# Design review: a nanobody against a VOC domain-containing protein

Target, a VOC domain-containing protein: MDVLSSRVLLRTADPVRSQAFYRDVLGLAVYREFGPPEHPGVVFFLGNGLLEVSGGGSTPPRGLALWVQVRDLAAEVARLAEAGVPVVEEPRRQPWGLLEAVLADPDGVQLVLVEVPADHPLRRDQR

Starting nanobody, numbered sequentially along the chain: QLQLVESGGGLVQAGGSMRLSCAASGFSYNVAVGWHRQAPGKQRELVAKIFANSTKYDDSVKGRFTISRDNTKNTVYLQMNSLKVEDTAVYYCAAVEAKRGKITHYWGQGTQVTVSS

Predicted starting complex, target first:
Amino acid sequence: MDVLSSRVLLRTADPVRSQAFYRDVLGLAVYREFGPPEHPGVVFFLGNGLLEVSGGGSTPPRGLALWVQVRDLAAEVARLAEAGVPVVEEPRRQPWGLLEAVLADPDGVQLVLVEVPADHPLRRDQR
Amino acid sequence: QLQLVESGGGLVQAGGSMRLSCAASGFSYNVAVGWHRQAPGKQRELVAKIFANSTKYDDSVKGRFTISRDNTKNTVYLQMNSLKVEDTAVYYCAAVEAKRGKITHYWGQGTQVTVSS
């Protein structure tokens, strides 16, 4: 399989609410919009990846999460908690050396926010 | 600019009920709305907040107070049951608006709740 591109598709029962979350609460930049103007799909940049948010879903799949590496986990979790985002797991250092927290989007999709500490051996490979 | 107006305060007997309303000029989808209260000589404290379908309550009001949101009316409610004299305070509506990753705080002017014994 020669994979030329990929993206994650999030289908939600309330795409306007979900799109507002990723655009305004997370502050993700929009790559493109598509479909009918009254019910557009929106593709966001998610670091070097893409997240598409559109309608037609009902329940997020179990065991799927968005793994999102950030520069300052404590600052992002504090900001998101202040904005009202549920904090499922508070920031802590994992046994594998990464700082991690778990939050949820408006549909309960898990967001695993990650910081690679400055002293971690893989810091140079971070994207 | 988001404007918040509280209403529904007044005098109530202990054990009674009261509903506060917070009307907004317009709630975007991802605005967190909360109620805070300030008793005489005390600091303002969070009572309850709502964001999307998530709610949070101070331990002192759990089981007695319920926060809810009506998006068609741009209004957030605080239903207060089993009121106690110590619930006497000025109640403030507050909103936290996130826009493109930036947070802005808005406050109402407050409504007085007085619980008599």
């Amino acid at each position: 399989m020669d994979v030329l591109s990929s993206r994650v598709l999030l289908r939600t029962a309330d795409p306007v609410r979900s799109q507002a979350f990723y655009r305004d609460v997370l502050g993700l930049a929009v790559y493109r919009e598509f479909g009918p103007p009254e019910h557009p799909g929106v593709v966001f940049f998610l670091g070097n990846g893409l997240l598409e948010v559109s309608g037609g879903g009902s329940t997020p799949p179990r065991g799927l999460a968005l793994w999102v590496q950030v520069r300052d986990l404590a600052a992002e979790v504090a900001r998101l908690a202040e904005a009202g985002v549920p904090v499922v797991e508070e920031p802590r250092r994992q046994p594998w050396g990464l700082l991690e927290a778990v939050l949820a989007d408006p549909d309960g999709v898990q967001l695993v926010l990650v910081e690679v500490p400055a002293d971690h051996p893989l810091r140079r490979d971070q994207r | 600019q988001l404007q918040l107006v509280e209403s529904g305060g007044g005098l109530v007997q202990a054990g009674g009920s009261m509903r506060l309303s917070c009307a907004a000029s317009g709630f975007s989808y991802n605005v967190a709305v909360g109620w805070h209260r300030q008793a005489p000589g005390k600091q303002r404290e969070l009572v309850a907040k709502i964001f999307a379908n998530s709610t949070k309550y101070d331990d002192s009001v759990k089981g007695r107070f319920t926060i809810s949101r009506d998006n068609t009316k741009n209004t957030v409610y605080l239903q207060m049951n089993s009121l106690k004299v110590e619930d006497t305070a000025v109640y403030y509506c507050a909103a936290v608006e996130a826009k493109r990753g930036k947070i802005t705080h808005y406050w109402g002017q407050g409504t007085q709740v007085t619980v008599s014994s």

All structures and changes in binding described here are computed predictions, not measurements.

## CDR3 and the target helix around R79

I103L, in the binder's CDR3, is predicted to favor binding. Leucine rests against target R79, E82 and A83, just as isoleucine does, so the contacts alone do not explain the gain. Moving the side chain's branch away from the backbone may give a better fit against A83 and the nonpolar stems of the charged residues. This mutant becomes the baseline, the design on which further substitutions are made and against which they are judged.

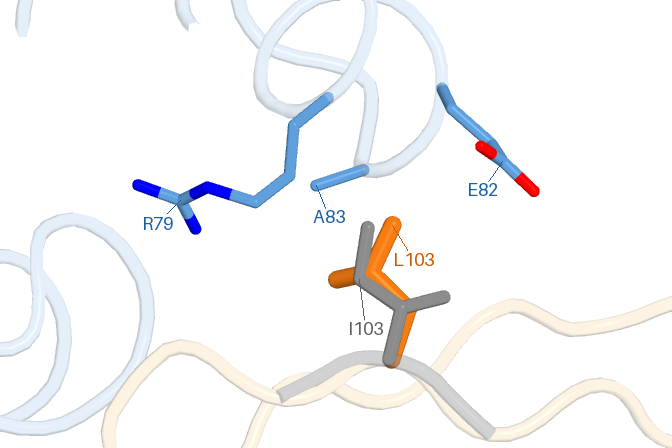
I103L beside target R79, E82 and A83, with the old side chain in gray, the new one in orange and target residues in blue. These views use one predicted model apiece and draw its polar contacts as dashes; a bond that most other predictions lack is treated as absent in the text.

If F51Y+G101Y is made, the binder is expected to bind about equally well. In CDR2, Y51 keeps the phenylalanine's contacts with target G84 and V85 but loses target F21. In CDR3, Y101 preserves the glycine's backbone hydrogen bonds to target D24 and R79, adds packing against target G27, E76 and R79, and hydrogen bonds to E76. A gain at one site may offset a loss at the other, or both may matter little. The baseline is unchanged.

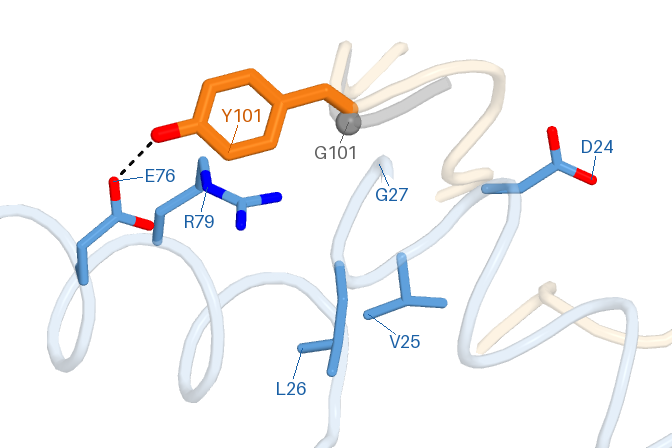
G101Y with target D24, G27, E76 and R79.

G101D+K102R is a predicted regression from the baseline. Binder D101 forms a salt bridge with target R79, but the backbone hydrogen bonds from this position to target D24 and R79 disappear. Binder K102 only grazes target D24, and the arginine replacing it finds no lasting partner. The charge pair seems a poor trade for the backbone bonds, although the two substitutions cannot be judged separately. Neither is kept.

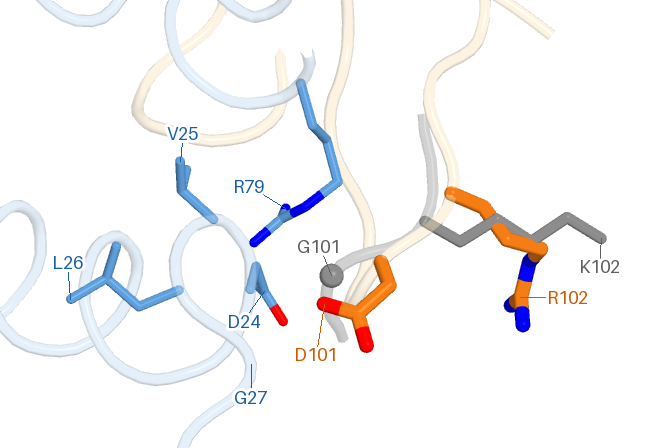
G101D+K102R with target D24 to G27 and R79.

## CDR2 and CDR1, near target G84 and R17

Here F51H sharply lowers predicted binding. The binder's phenylalanine lies against target F21, G84 and V85. Histidine keeps only G84, adding a hydrogen bond to its backbone, and elsewhere binder L103 loses its contact with target A83. Since this substitution comes alone, the loss can be assigned to position 51. The likely reason is that a smaller, more polar ring covers this nonpolar patch poorly, and the hydrogen bond does not compensate. F51 stays.

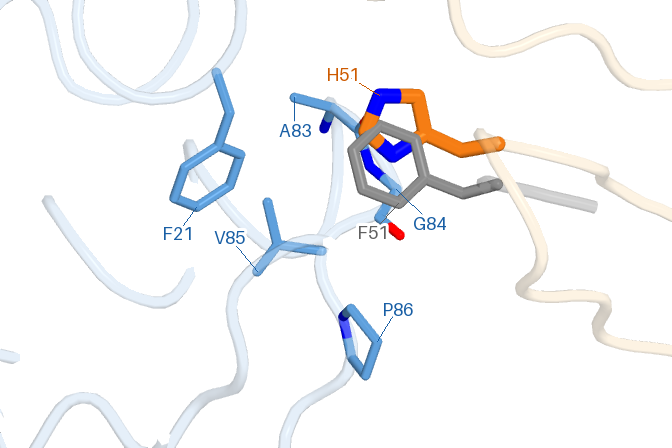
F51H with target F21 and A83 to P86.

The N53S mutant is modelled to bind about as tightly as the baseline. The binder's asparagine makes only glancing contact with target R17, and the shorter serine makes no consistent contact at all. Exchanging these neutral polar side chains apparently gives up little and adds little. The substitution is not carried forward.

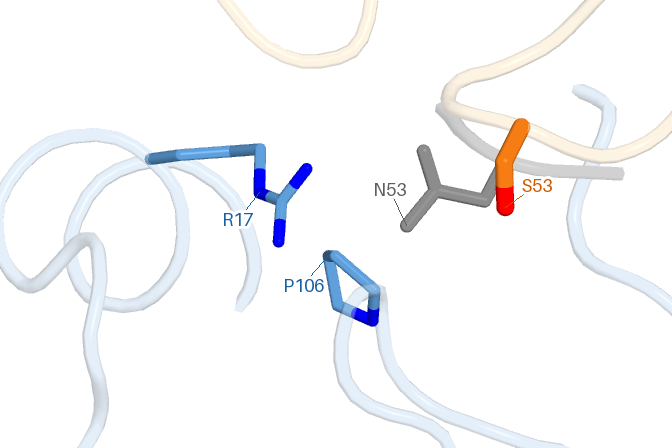
N53S with target R17 and P106.

Y29H+F51V, spanning CDR1 and CDR2, strongly disfavors binding in the prediction. Binder Y29 lies against target V16 and R17, whereas H29 has no stable partner. The nanobody also adopts a different pose, with its V51 against target P86 and V88 instead of F21, G84 and V85. Valine may be too small to hold the aromatic ring's place, but the lost CDR1 contact could also contribute. The baseline stands.

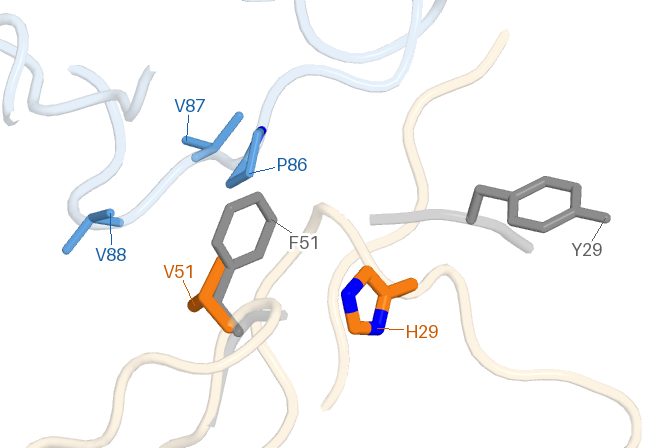
Y29H+F51V with target P86, V87 and V88, the old binder superposed on the new pose.

If Y29I+F51K is made, the binder is expected to bind far worse. No reliable placement on the target emerges, so there are no new contacts to interpret. The mutant removes both the ring that meets target V16 and R17 and the ring that meets target F21, G84 and V85. Burying a lysine's charge in the latter patch would plausibly be costly. Both substitutions are dropped.

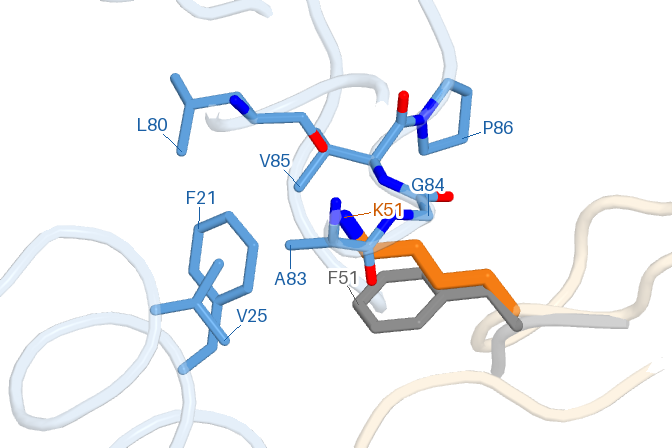
F51K with target F21, G84, V85 and P86, the mutant superposed on the earlier design's pose.

Y29V+N30L is a large computed step back from the baseline. Binder V29 gives up the tyrosine's packing with target V16 and R17 and merely brushes target A20. Binder N30 has only a faint contact with target V25 in this baseline, and leucine loses that too. New contacts appear elsewhere: binder V31 with target V25, binder F51 with target P106, and binder V96 with target A83. They may reflect the loops resettling once the original CDR1 contacts are gone, and they do not rescue the mutant, which is set aside.

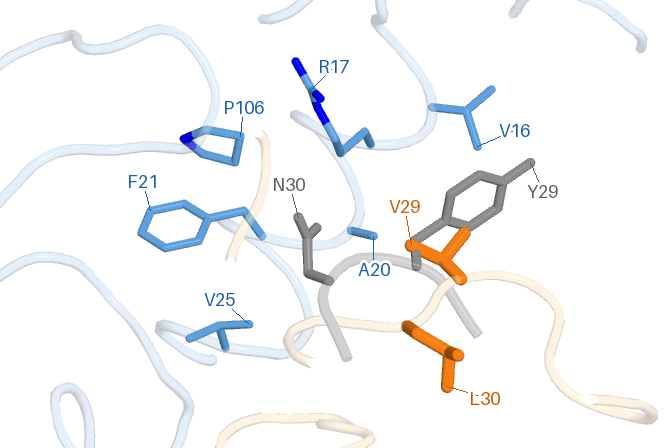
Y29V+N30L with target V16, R17, A20, F21 and V25.

Here N30P+F51H greatly reduces predicted binding. Binder position 30 trades a light touch on target V25 for one on target A83, and the neighboring binder Y29 loses target V16. Binder H51 again retains only target G84. Proline may distort CDR1, since it restricts the backbone and lacks an amide hydrogen, but F51H is already very damaging alone, so the proline's share is unknown. Neither is retained.

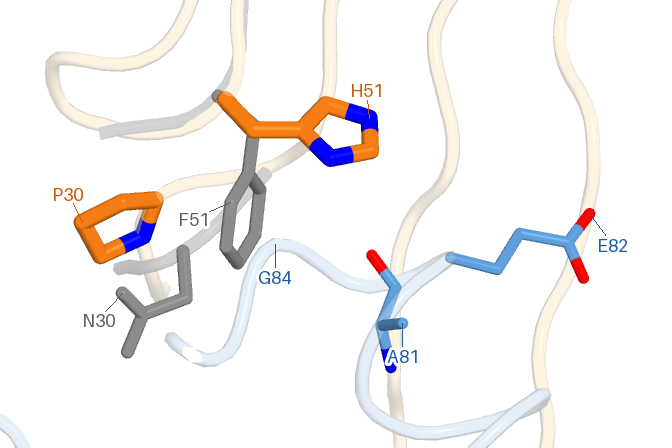
N30P+F51H with target A81, E82 and G84, the old binder superposed on the new pose.

## Contacts across the three binder loops

The Y29R+G101F mutant is predicted to bind far less tightly than the baseline, and its position on the target is too uncertain to assign contacts. Arginine in place of binder Y29 would bring a positive charge near target R17, which may repel it. Phenylalanine could disturb the backbone bonds that binder G101 makes to target D24 and R79, but the earlier tyrosine preserves those bonds, so ring size alone is an unconvincing explanation. The baseline remains as it is.

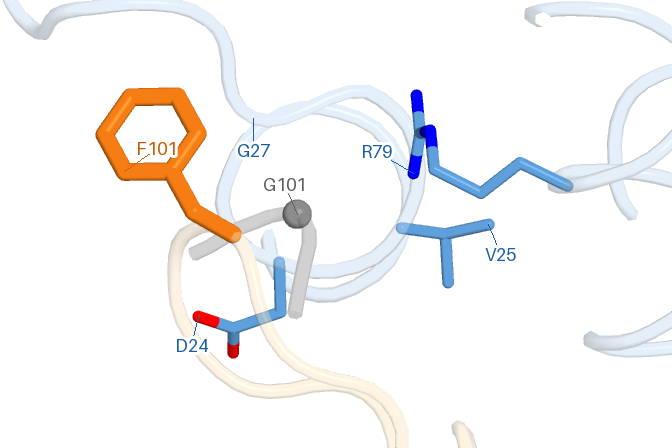
G101F with target D24, V25, G27 and R79, the mutant superposed on the earlier design's pose.

K99Y+L103D, within CDR3, is computed to disfavor binding heavily, again without a trustworthy pose. In the baseline, binder K99 only skims target D24, while binder L103 sits against target R79, E82 and A83. Aspartate would remove that nonpolar packing and put a negative charge near target E82. This makes L103D a plausible cause, though K99Y cannot be cleared. Both are discarded.

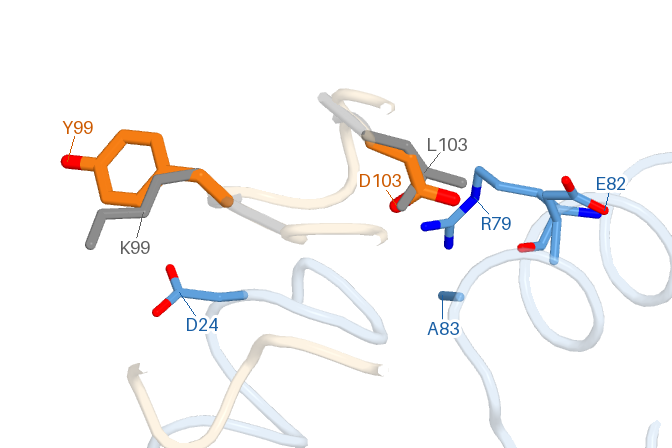
K99Y+L103D with target D24, R79, E82 and A83.

With S54M+G101H, the binder is expected to bind much worse. Binder S54 scarcely reaches target P86, whereas methionine settles against target P86, D105 and P106. In CDR3, however, H101 loses the glycine's backbone hydrogen bonds and has only marginal contact with target L26 and R79. Binder R100 also loses a backbone hydrogen bond to target D24. The damage in CDR3 probably outweighs any benefit from the added CDR2 packing, and the pair is not adopted.

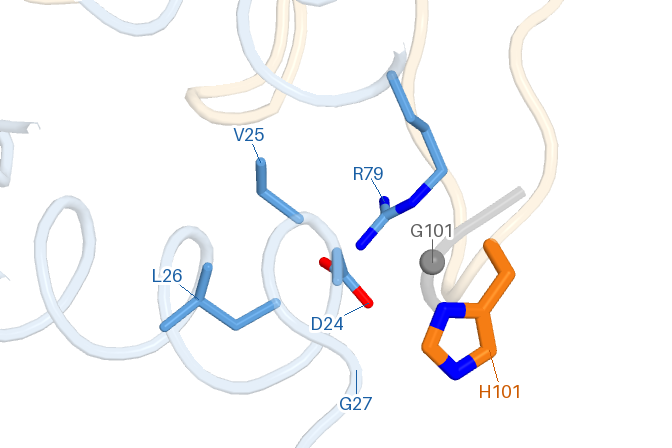
G101H with target D24 to G27 and R79.

Y29D+F51W is a predicted improvement on the baseline. Binder W51 keeps the contacts with target F21, G84 and V85 and extends to target P86, D105 and P106, so its larger ring system spans two target loops. Binder D29 loses target V16 but stays against target R17, where a negative charge should be comfortable, although no salt bridge is seen. The tryptophan's wider coverage is an appealing explanation, but neither substitution is tested alone. Both join I103L in the new baseline.

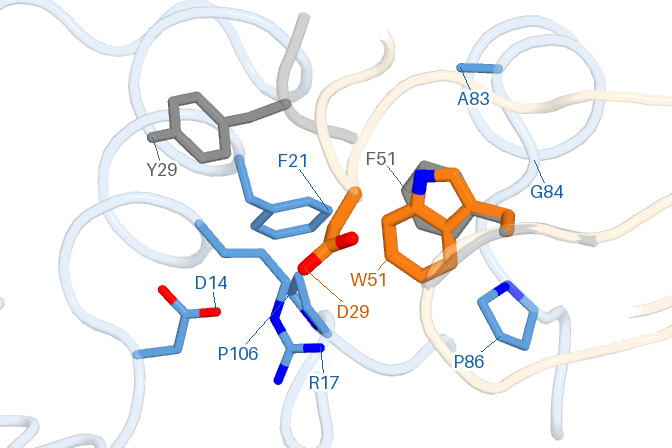
Y29D+F51W with target R17, F21, G84, P86 and P106.

## The target helix from R17 to V25 and its surroundings

Here V96K+A98N lowers predicted binding severely and leaves no dependable model of the complex. In the baseline, binder V96 lies at the fringe of target E82 and A83, and binder A98 fits against target V25. Lysine might seem a natural partner for target E82, but nothing shows such a pair forming. Larger, polar side chains may be hard to accommodate at one or both of these nonpolar positions. The baseline keeps V96 and A98.

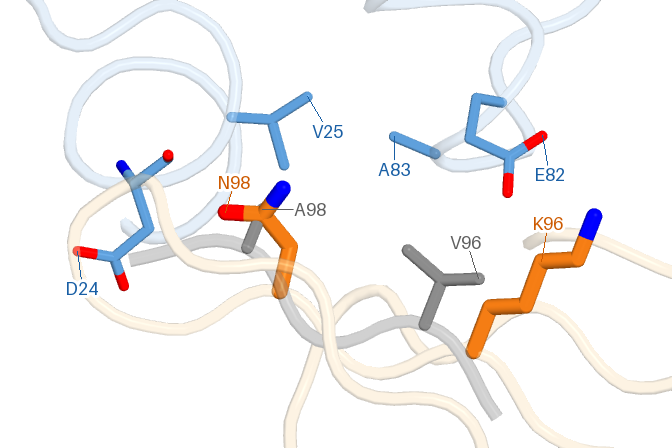
V96K+A98N with target D24, V25, E82 and A83.

The N30F+R100Q mutant is modelled to bind much less tightly than the baseline. In the current baseline, binder N30 hydrogen bonds to the backbone of target R17 and touches target F21. Phenylalanine has no side-chain group for that bond and makes no persistent contact, while binder D29 also loses target R17. Binder Q100 retains a backbone hydrogen bond to target D24 but loses the arginine's main-chain-to-main-chain pairing with it. Binder V31 and A98 gain contacts with target V25 and D24 respectively, apparently too little to offset the disruption of both loops. The mutant is dropped.

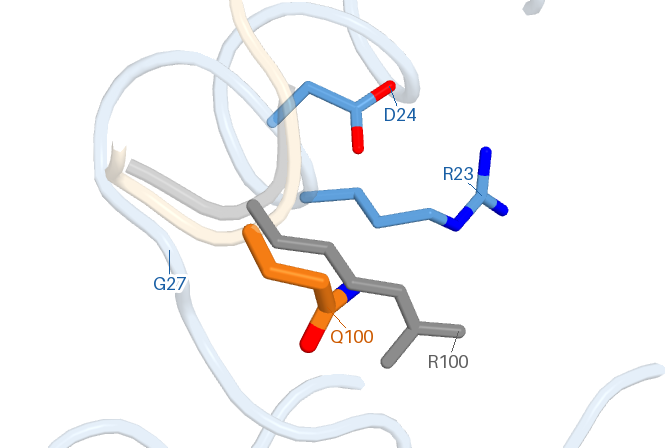
R100Q with target R23, D24 and G27.

K99Y+R100I, in CDR3, is predicted to strongly disfavor binding. The mutant cannot be placed with confidence, so the cause is uncertain. Baseline R100 bonds to target D24 through its backbone, and a β-branched isoleucine may disturb the conformation this requires. The pair also removes positive charge near that acidic residue, which binder K99 lightly touches. K99Y appears in two mutants that fare very badly, but never alone. The baseline is retained.

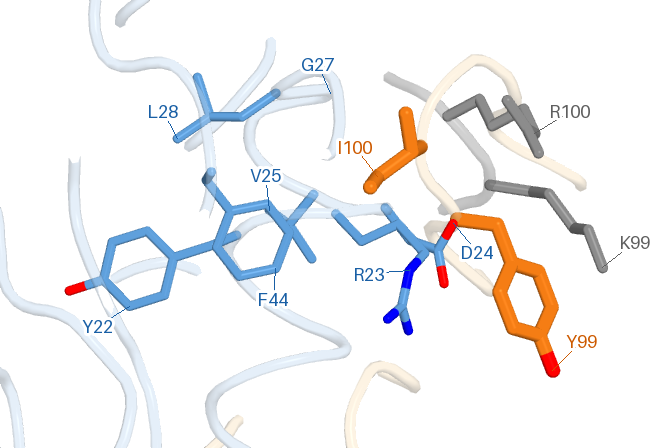
K99Y+R100I with target R23, D24, V25 and G27, the mutant superposed on the earlier design's pose.

If N53E+S54Y is made, the binder is expected to bind better. Binder E53 turns a marginal contact with target R17 into a salt bridge. Binder Y54 goes well beyond the serine's slight contact with target P86, lying against both P86 and P106 and hydrogen bonding to the target backbone at D105 and G108. Tyrosine suits such a site because its ring can stack on prolines while its hydroxyl reaches exposed backbone. Binder N30 also gains contact with target A20, and binder A52 with target R17. The benefit cannot be divided between the substitutions, and both are carried forward.

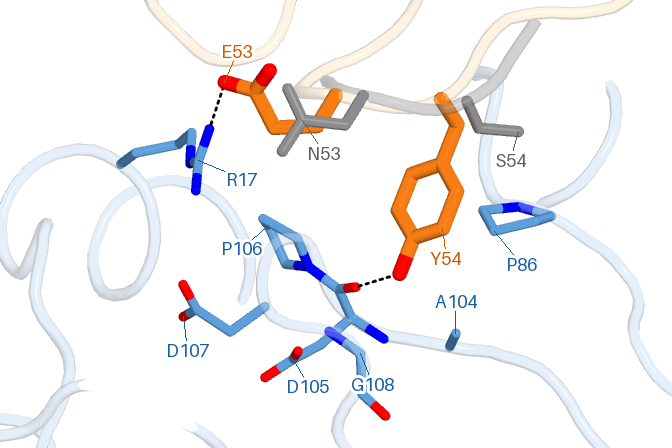
N53E+S54Y with target R17, P86, D105, P106 and G108.

## The whole interface

The best design overall is Y29D+F51W+N53E+S54Y+I103L. It is predicted to bind far better than the starting nanobody, and its interface is modelled with confidence.

Final sequence: QLQLVESGGGLVQAGGSMRLSCAASGFSDNVAVGWHRQAPGKQRELVAKIWAEYTKYDDSVKGRFTISRDNTKNTVYLQMNSLKVEDTAVYYCAAVEAKRGKLTHYWGQGTQVTVSS

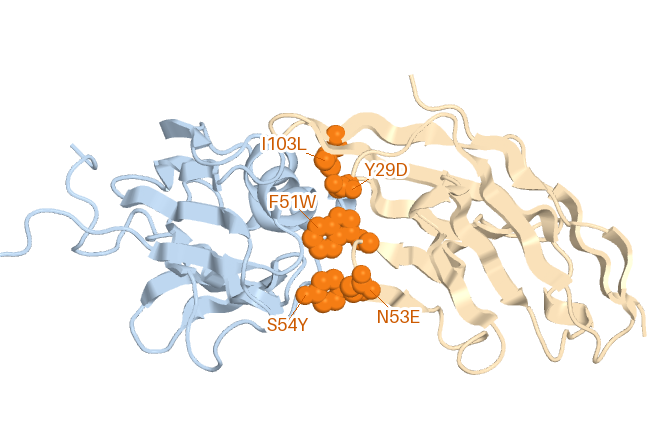
The final complex, with the target in pale blue, the binder in pale orange and the side chains that differ from the start as orange spheres.

In CDR2, the predictions favor broad aromatic coverage of the target loops around G84 and P106. Binder position 51 does best with a large, mostly nonpolar ring: tryptophan reaches furthest, histidine is very damaging alone, and valine and lysine appear only in much poorer mutants. Glutamate at 53 and tyrosine at 54 are favored as a pair, the first meeting target R17 and the second the target's prolines and nearby backbone.

In CDR1, the favored designs keep binder position 29 against target R17, using tyrosine or, alongside W51, aspartate. They also keep the small, polar N30, which in the final model hydrogen bonds to target D24 and the backbone of target A20 and F21. Every mutant replacing it fares much worse, though each carries a second substitution.

In CDR3, the predictions favor preserving the backbone hydrogen bonds from binder R100 and G101 to target D24, and from binder G101 to target R79. Glycine is the safest choice at 101, although tyrosine can maintain the same bonds. Leucine is preferred to isoleucine at 103, near binder H105, which hydrogen bonds to target E82 and is never varied. The paired substitutions argue for caution with charge at 103, larger polar residues at 96 and 98, and loss of the basic residues at 99 and 100. Above all, the predictions discourage gaining a new side-chain contact at the expense of the CDR3 backbone bonds or the aromatic packing at binder position 51.